User: What is the target, and where does the binder sit on it?

Advisor: It is a TlpA-like thiol:disulfide interchange protein from Lysinibacillus, possibly a single domain of it. The site is largely helical, with a hydrophobic patch bordered by polar and charged side chains.

User: The target sequence is: MIDNNLRFLKRLEPLQIGDFLNNGTVDSISDVKLYEYIDDYLLVFFFSTACSGCLPVIEALKDFIDKRPNANTIVLFDSPTENVEFLKEYYSNKTTVYQMKHRDMEKVFNVSATPSIFLLNSVGQILFTQIGHHGKTFDQIEKLLLSIVSEKEV

The starting minibinder is: SRGISDEQFEAFVQRVMRYMREQGSDTLDAIESLKHIYALEKEYGLTAEEAAEAFEEIMEEIERRQRLQ

How do they meet?

Advisor: The binder's second helix lies across target L55, I58, F77, F86 and Y90, with T49 and N83 alongside. Every structure and outcome here is computed, and none is measured. Each variant is compared with the template, the best design so far, which is initially the starting binder.

User: Take L to S at position 34 with E to F at position 41. Binder L34 packs against target L55, I58, F86 and Y90, while E41 grazes Y90.

Advisor: Predicted affinity falls sharply, and no reliable pose emerges. Small, polar serine probably leaves the hydrophobic patch unfilled, though either mutation could contribute.

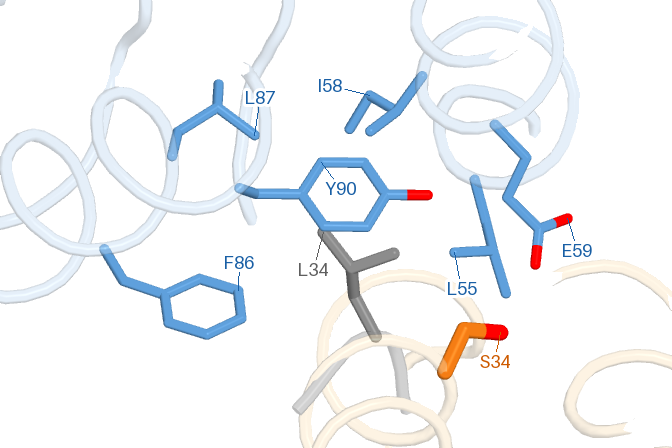
L to S at position 34, overlaid on the template's pose near target L55, I58, F86 and Y90, with old side chains gray, new ones orange and target residues blue. The close-ups each come from a single predicted structure, whose polar contacts are dashed; the discussion ignores those that don't recur across predictions.

User: What about L to F at position 34 alone, in that same patch?

Advisor: The modelled interface deteriorates. Phenylalanine keeps leucine's partners and adds target E59, but binder D29 loses target T49. The ring may be too bulky to sit comfortably.

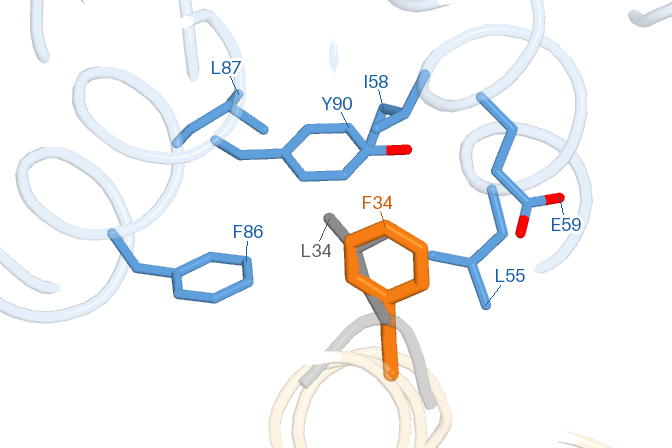
L to F at position 34, among target L55, I58, E59, F86 and Y90.

User: Next come A to L at position 30 and I to M at position 31. Binder A30 touches target L55, and I31 touches F77 and N83.

Advisor: Predicted affinity is lower. L30 adds target T49, C54, I58 and F77, and M31 adds F86. However, the binder shifts, its K35 loses a hydrogen bond to target N83, and its E56 nears the like-charged target D63. These costs may outweigh the extra packing.

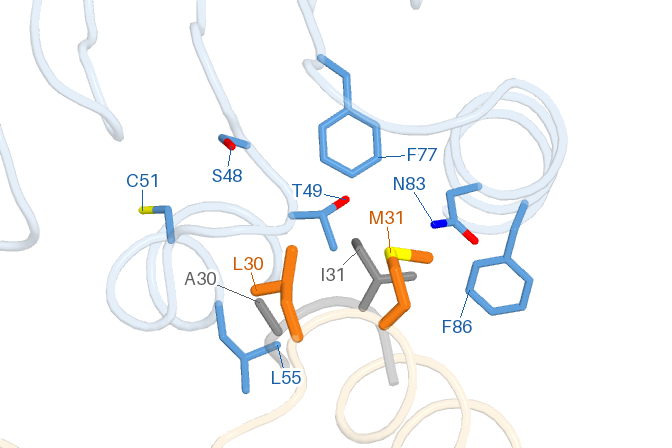
A to L at position 30 and I to M at position 31, near target T49, L55, F77 and F86.

User: And Y to F at position 38 with A to Q at position 52? Binder Y38 rests on target F86 and Y90, and A52 brushes E59.

Advisor: The pair is predicted to impair binding. Both positions keep their partners, so the contacts don't explain it.

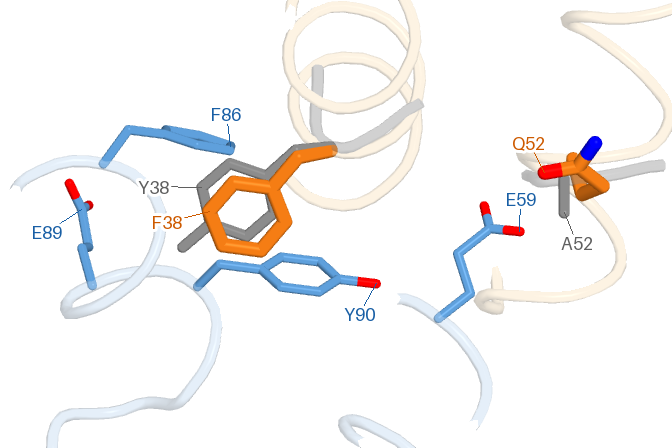
Y to F at position 38 and A to Q at position 52, near target E59, F86 and Y90.

User: How about I to L at position 31 with K to G at position 35? Binder I31 meets target F77 and N83, while K35 hydrogen-bonds to N83 and lies against F86.

Advisor: The modelled interface deteriorates badly, leaving no dependable pose. Glycine removes lysine's side chain and may loosen the helix, but its share of the loss is unknown.

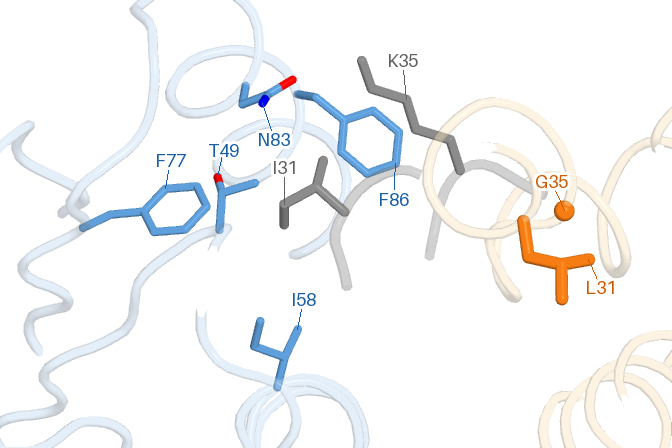
I to L at position 31 and K to G at position 35, overlaid on the template's pose near target F77, N83 and F86.

User: Suppose I to T at position 37, which touches target L55, joins Y to F at position 38, over target F86 and Y90.

Advisor: Predicted affinity is far lower, and the binder's placement is uncertain. Threonine may cover L55 poorly, although the lost tyrosine hydroxyl could also matter.

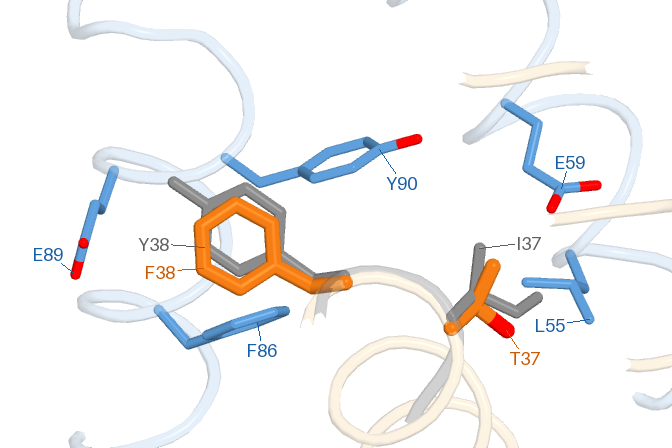
I to T at position 37 and Y to F at position 38, overlaid on the template's pose near target L55, F86 and Y90.

User: What of I to L at position 31, beside target F77, with L to R at position 34, in the hydrophobic patch?

Advisor: This variant is predicted to impair binding severely and has no trustworthy pose. Burying arginine's charge among nonpolar side chains is a likely cause.

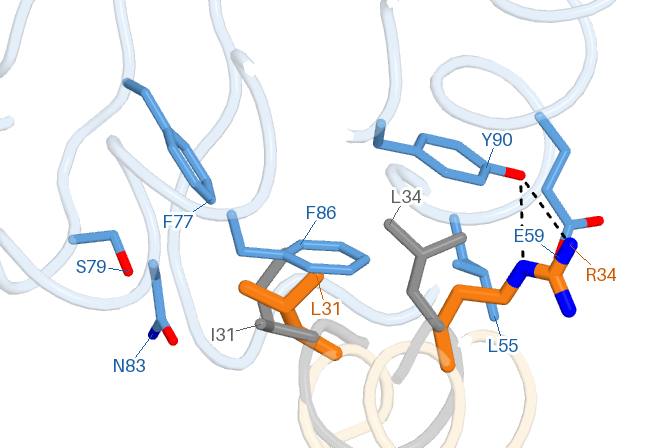
I to L at position 31 and L to R at position 34, near target L55, F77, F86 and Y90.

User: Now K to A at position 35 and I to Q at position 37. The old residues contact target N83 and F86, and target L55, respectively.

Advisor: Predicted affinity falls steeply, with no settled pose. Alanine's short reach and glutamine's polarity could both weaken packing.

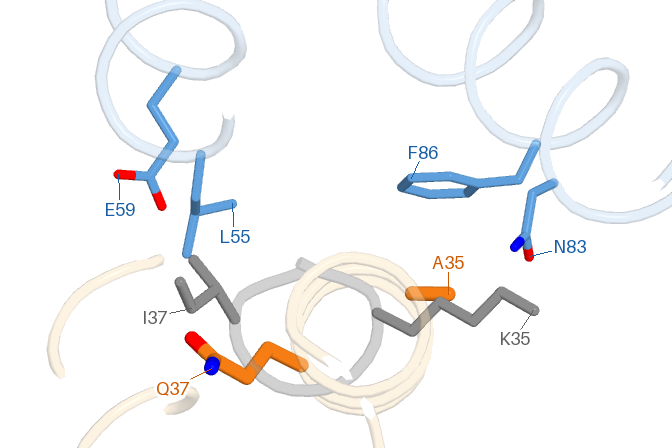
K to A at position 35 and I to Q at position 37, near target L55, N83 and F86.

User: And L to K at position 34 with Y to F at position 38? Both old residues pack against target F86 and Y90.

Advisor: Predicted affinity is much lower, and no convincing pose forms. Like arginine, lysine would put a charge into the hydrophobic patch, though its effect isn't isolated.

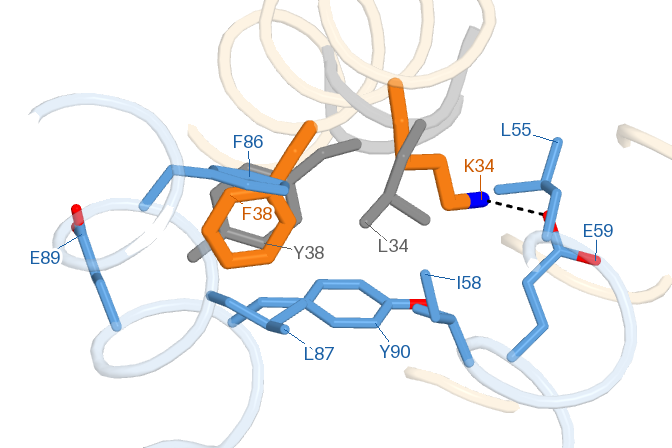
L to K at position 34 and Y to F at position 38, near target L55, I58, F86 and Y90.

User: Binder A30 and I37 both touch target L55. What follows A to S at position 30 with I to V at position 37?

Advisor: The modelled interface deteriorates. S30 only skims L55, V37 has no lasting contact, and binder L34 loses target I58. Thinner hydrophobic cover around L55 seems responsible.

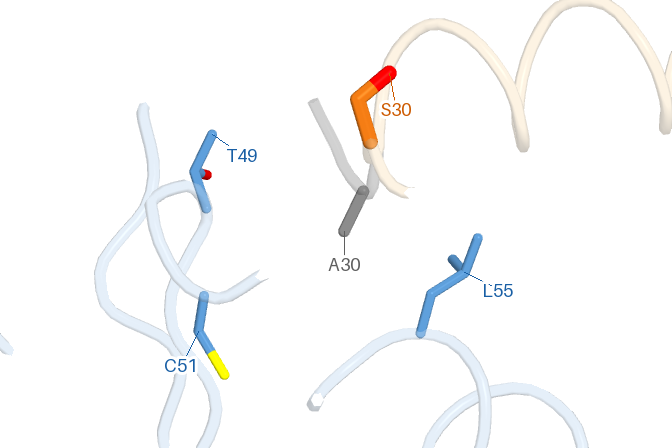
A to S at position 30, near target T49, C51 and L55.

User: Consider A to D at position 30, against target L55, with Y to R at position 38, against target F86 and Y90.

Advisor: Predicted affinity falls a long way, and the pose becomes unreliable. Both mutations bring charge to nonpolar surfaces, which probably disfavors packing.

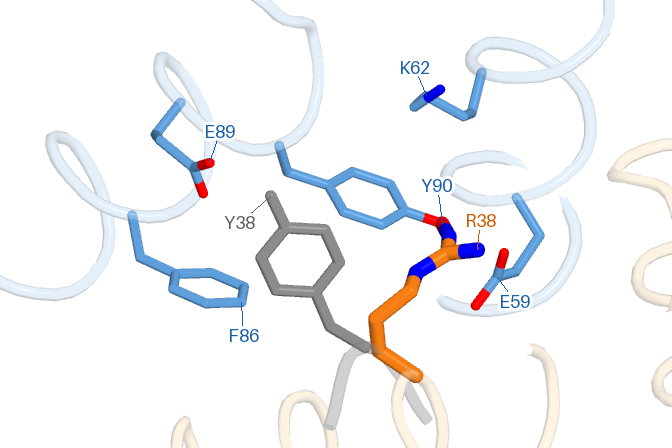
Y to R at position 38, near target F86, E89 and Y90.

User: What does K to V at position 35 do alone, where lysine meets target N83 and F86?

Advisor: It is predicted to impair binding greatly, with no credible pose. Valine is shorter, lacks lysine's hydrogen-bonding tip and suits helices less well, any of which might matter.

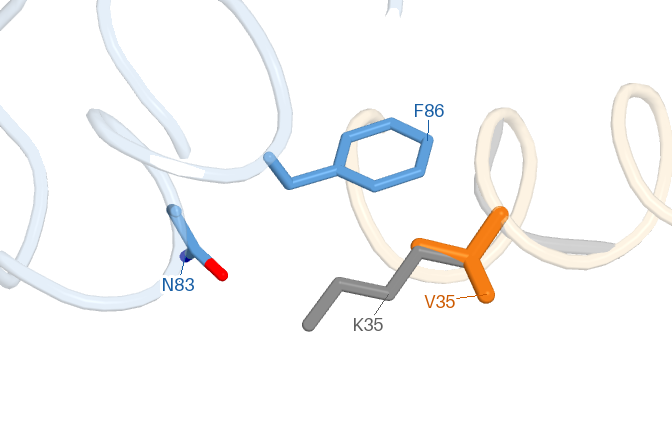
K to V at position 35, beside target N83 and F86.

User: How do I to M at position 31 and E to R at position 49 fare? Binder I31 touches target F77 and N83, while E49 has no stable contact.

Advisor: Predicted affinity rises, and this variant becomes the template. M31 adds target F86. Binder E41 gains a salt bridge to target K62, though it also nears D66, and binder R49 sits by the like-charged target K67. Flexible methionine may fit the aromatic surface better, but neither mutation can take sole credit.

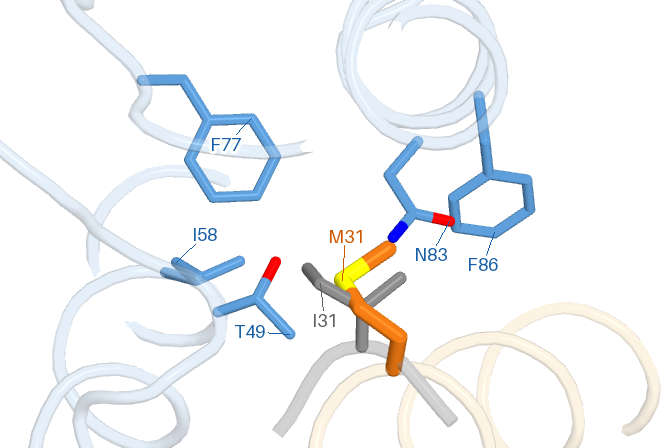
I to M at position 31, near target F77, N83 and F86.

User: Next are F to L at position 9 and E to I at position 53. Neither old residue consistently touches the target.

Advisor: The modelled interface improves, so both carry into the template. Neither new residue makes steady contact either. Binder R49 no longer sits close to target K67, which may ease repulsion, but any effect appears indirect.

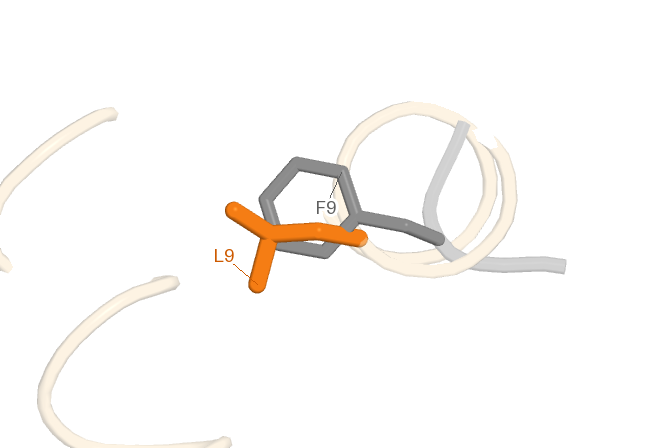
F to L at position 9, with no target residue close enough to draw.

User: What about M to S at position 31? Methionine packs against target F77, N83 and F86.

Advisor: Predicted affinity is far lower. Serine merely brushes target P80, E82 and N83, the binder moves, and its L34 leaves target L55, I58 and Y90. A sizeable hydrophobic side chain here apparently anchors the helix.

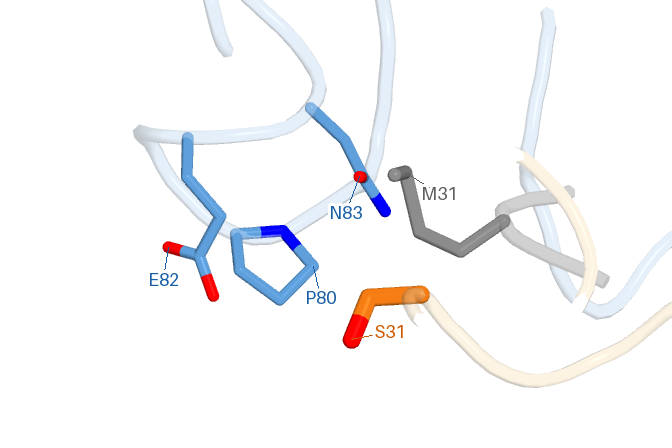
M to S at position 31, with the old binder overlaid on the new pose near target P80, E82 and N83.

User: And M to S at position 31 together with L to I at position 34, whose leucine spans target L55, I58, F86 and Y90?

Advisor: The modelled interface deteriorates markedly. In a shifted pose, S31 grazes target N83, I34 keeps only F86, and binder E41 loses its salt bridge. Serine alone already causes a large loss, so isoleucine's role is unclear.

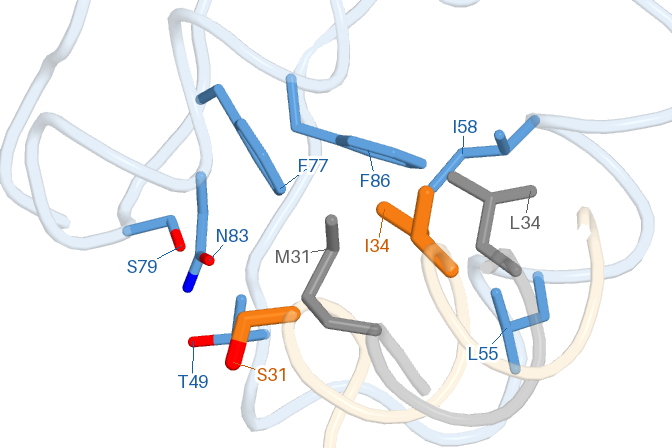
M to S at position 31 and L to I at position 34, near target L55, F77, N83 and F86.

User: Take K to R at position 35 with E to R at position 41. In this template, K35 lies on target F86, and E41 pairs with target K62.

Advisor: They are predicted to impair binding heavily. R41 forms a salt bridge with target E59 and hydrogen-bonds to Y90, while R35 hardly reaches E82 and F86. The binder shifts, pulling its M31 off target F77 and F86 and its L34 off L55. The new polar contacts probably cannot repay that lost packing.

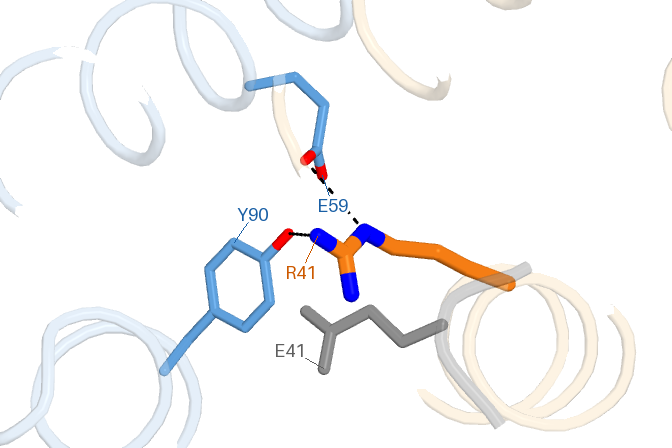
E to R at position 41, with the old binder overlaid on the new pose near target E59 and Y90.

User: What about A to L at position 30 by itself? Alanine now only grazes target T49 and L55.

Advisor: Predicted affinity rises substantially, making this the template. Leucine packs against target T49, C54, L55 and I58, apparently filling space that alanine leaves empty. The earlier variant with L30 and M31 lacked binder L9, R49 and I53, so the benefit seems to depend on that background.

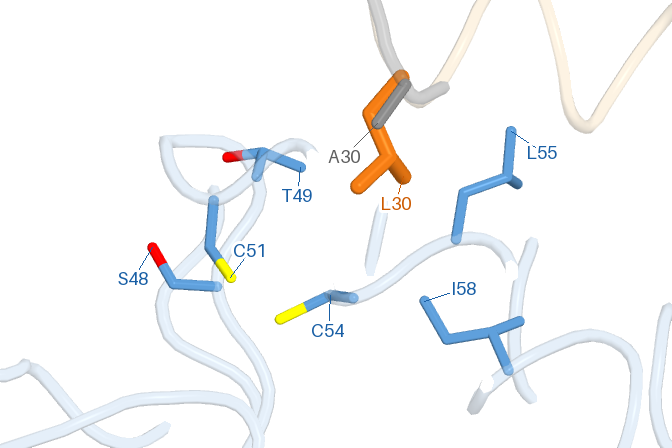
A to L at position 30, among target T49, C54, L55 and I58.

User: And L to G at position 30 with S to N at position 33? Binder L30 has those contacts, and S33 brushes target L55.

Advisor: Predicted affinity falls drastically, and no pose is dependable. Glycine likely empties the space again and weakens the helix, though asparagine may contribute.

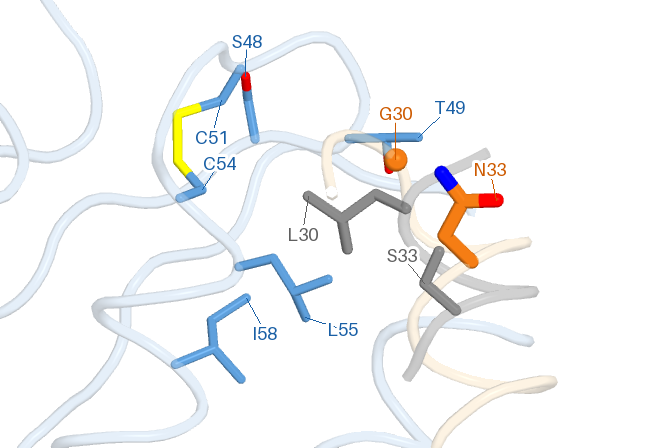
L to G at position 30 and S to N at position 33, near target T49, C54, L55 and I58.

User: Which design is best overall?

Advisor: The template carrying L9, L30, M31, R49 and I53. Its modelled interface is confident, and its predicted affinity is far higher than the starting binder's.

Its sequence is: SRGISDEQLEAFVQRVMRYMREQGSDTLDLMESLKHIYALEKEYGLTAREAAIAFEEIMEEIERRQRLQ

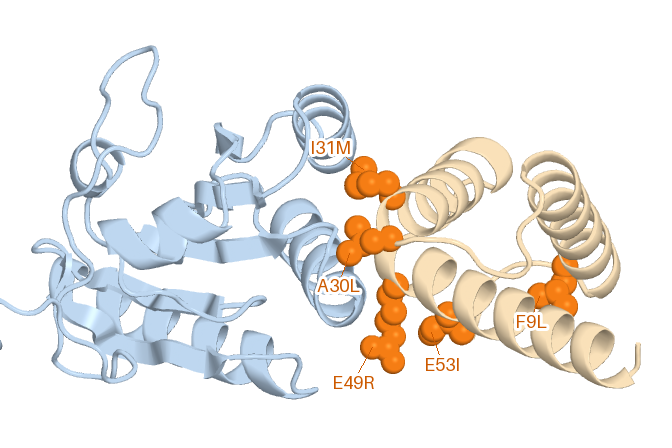
The final complex, with the target pale blue, the binder pale orange and side chains that differ from the start as orange spheres.

User: What does this target want from a binder?

Advisor: The predictions favor a hydrophobic helix face: leucine at binder position 30 against target T49, C54, L55 and I58, methionine at 31 against F77 and F86, and leucine at 34 between L55, I58, F86 and Y90.

Around that core, they favor keeping binder K35 on target F86, I37 on L55, E41 paired with K62, and Y38 on F86 and Y90, where its hydroxyl can hydrogen-bond to E89. Several of these preferences rest on paired mutations and are less certain.

They disfavor small polar or charged residues in the core, phenylalanine at 34, shorter side chains at 35 and 37, and new contacts that pull the helix off the hydrophobic patch.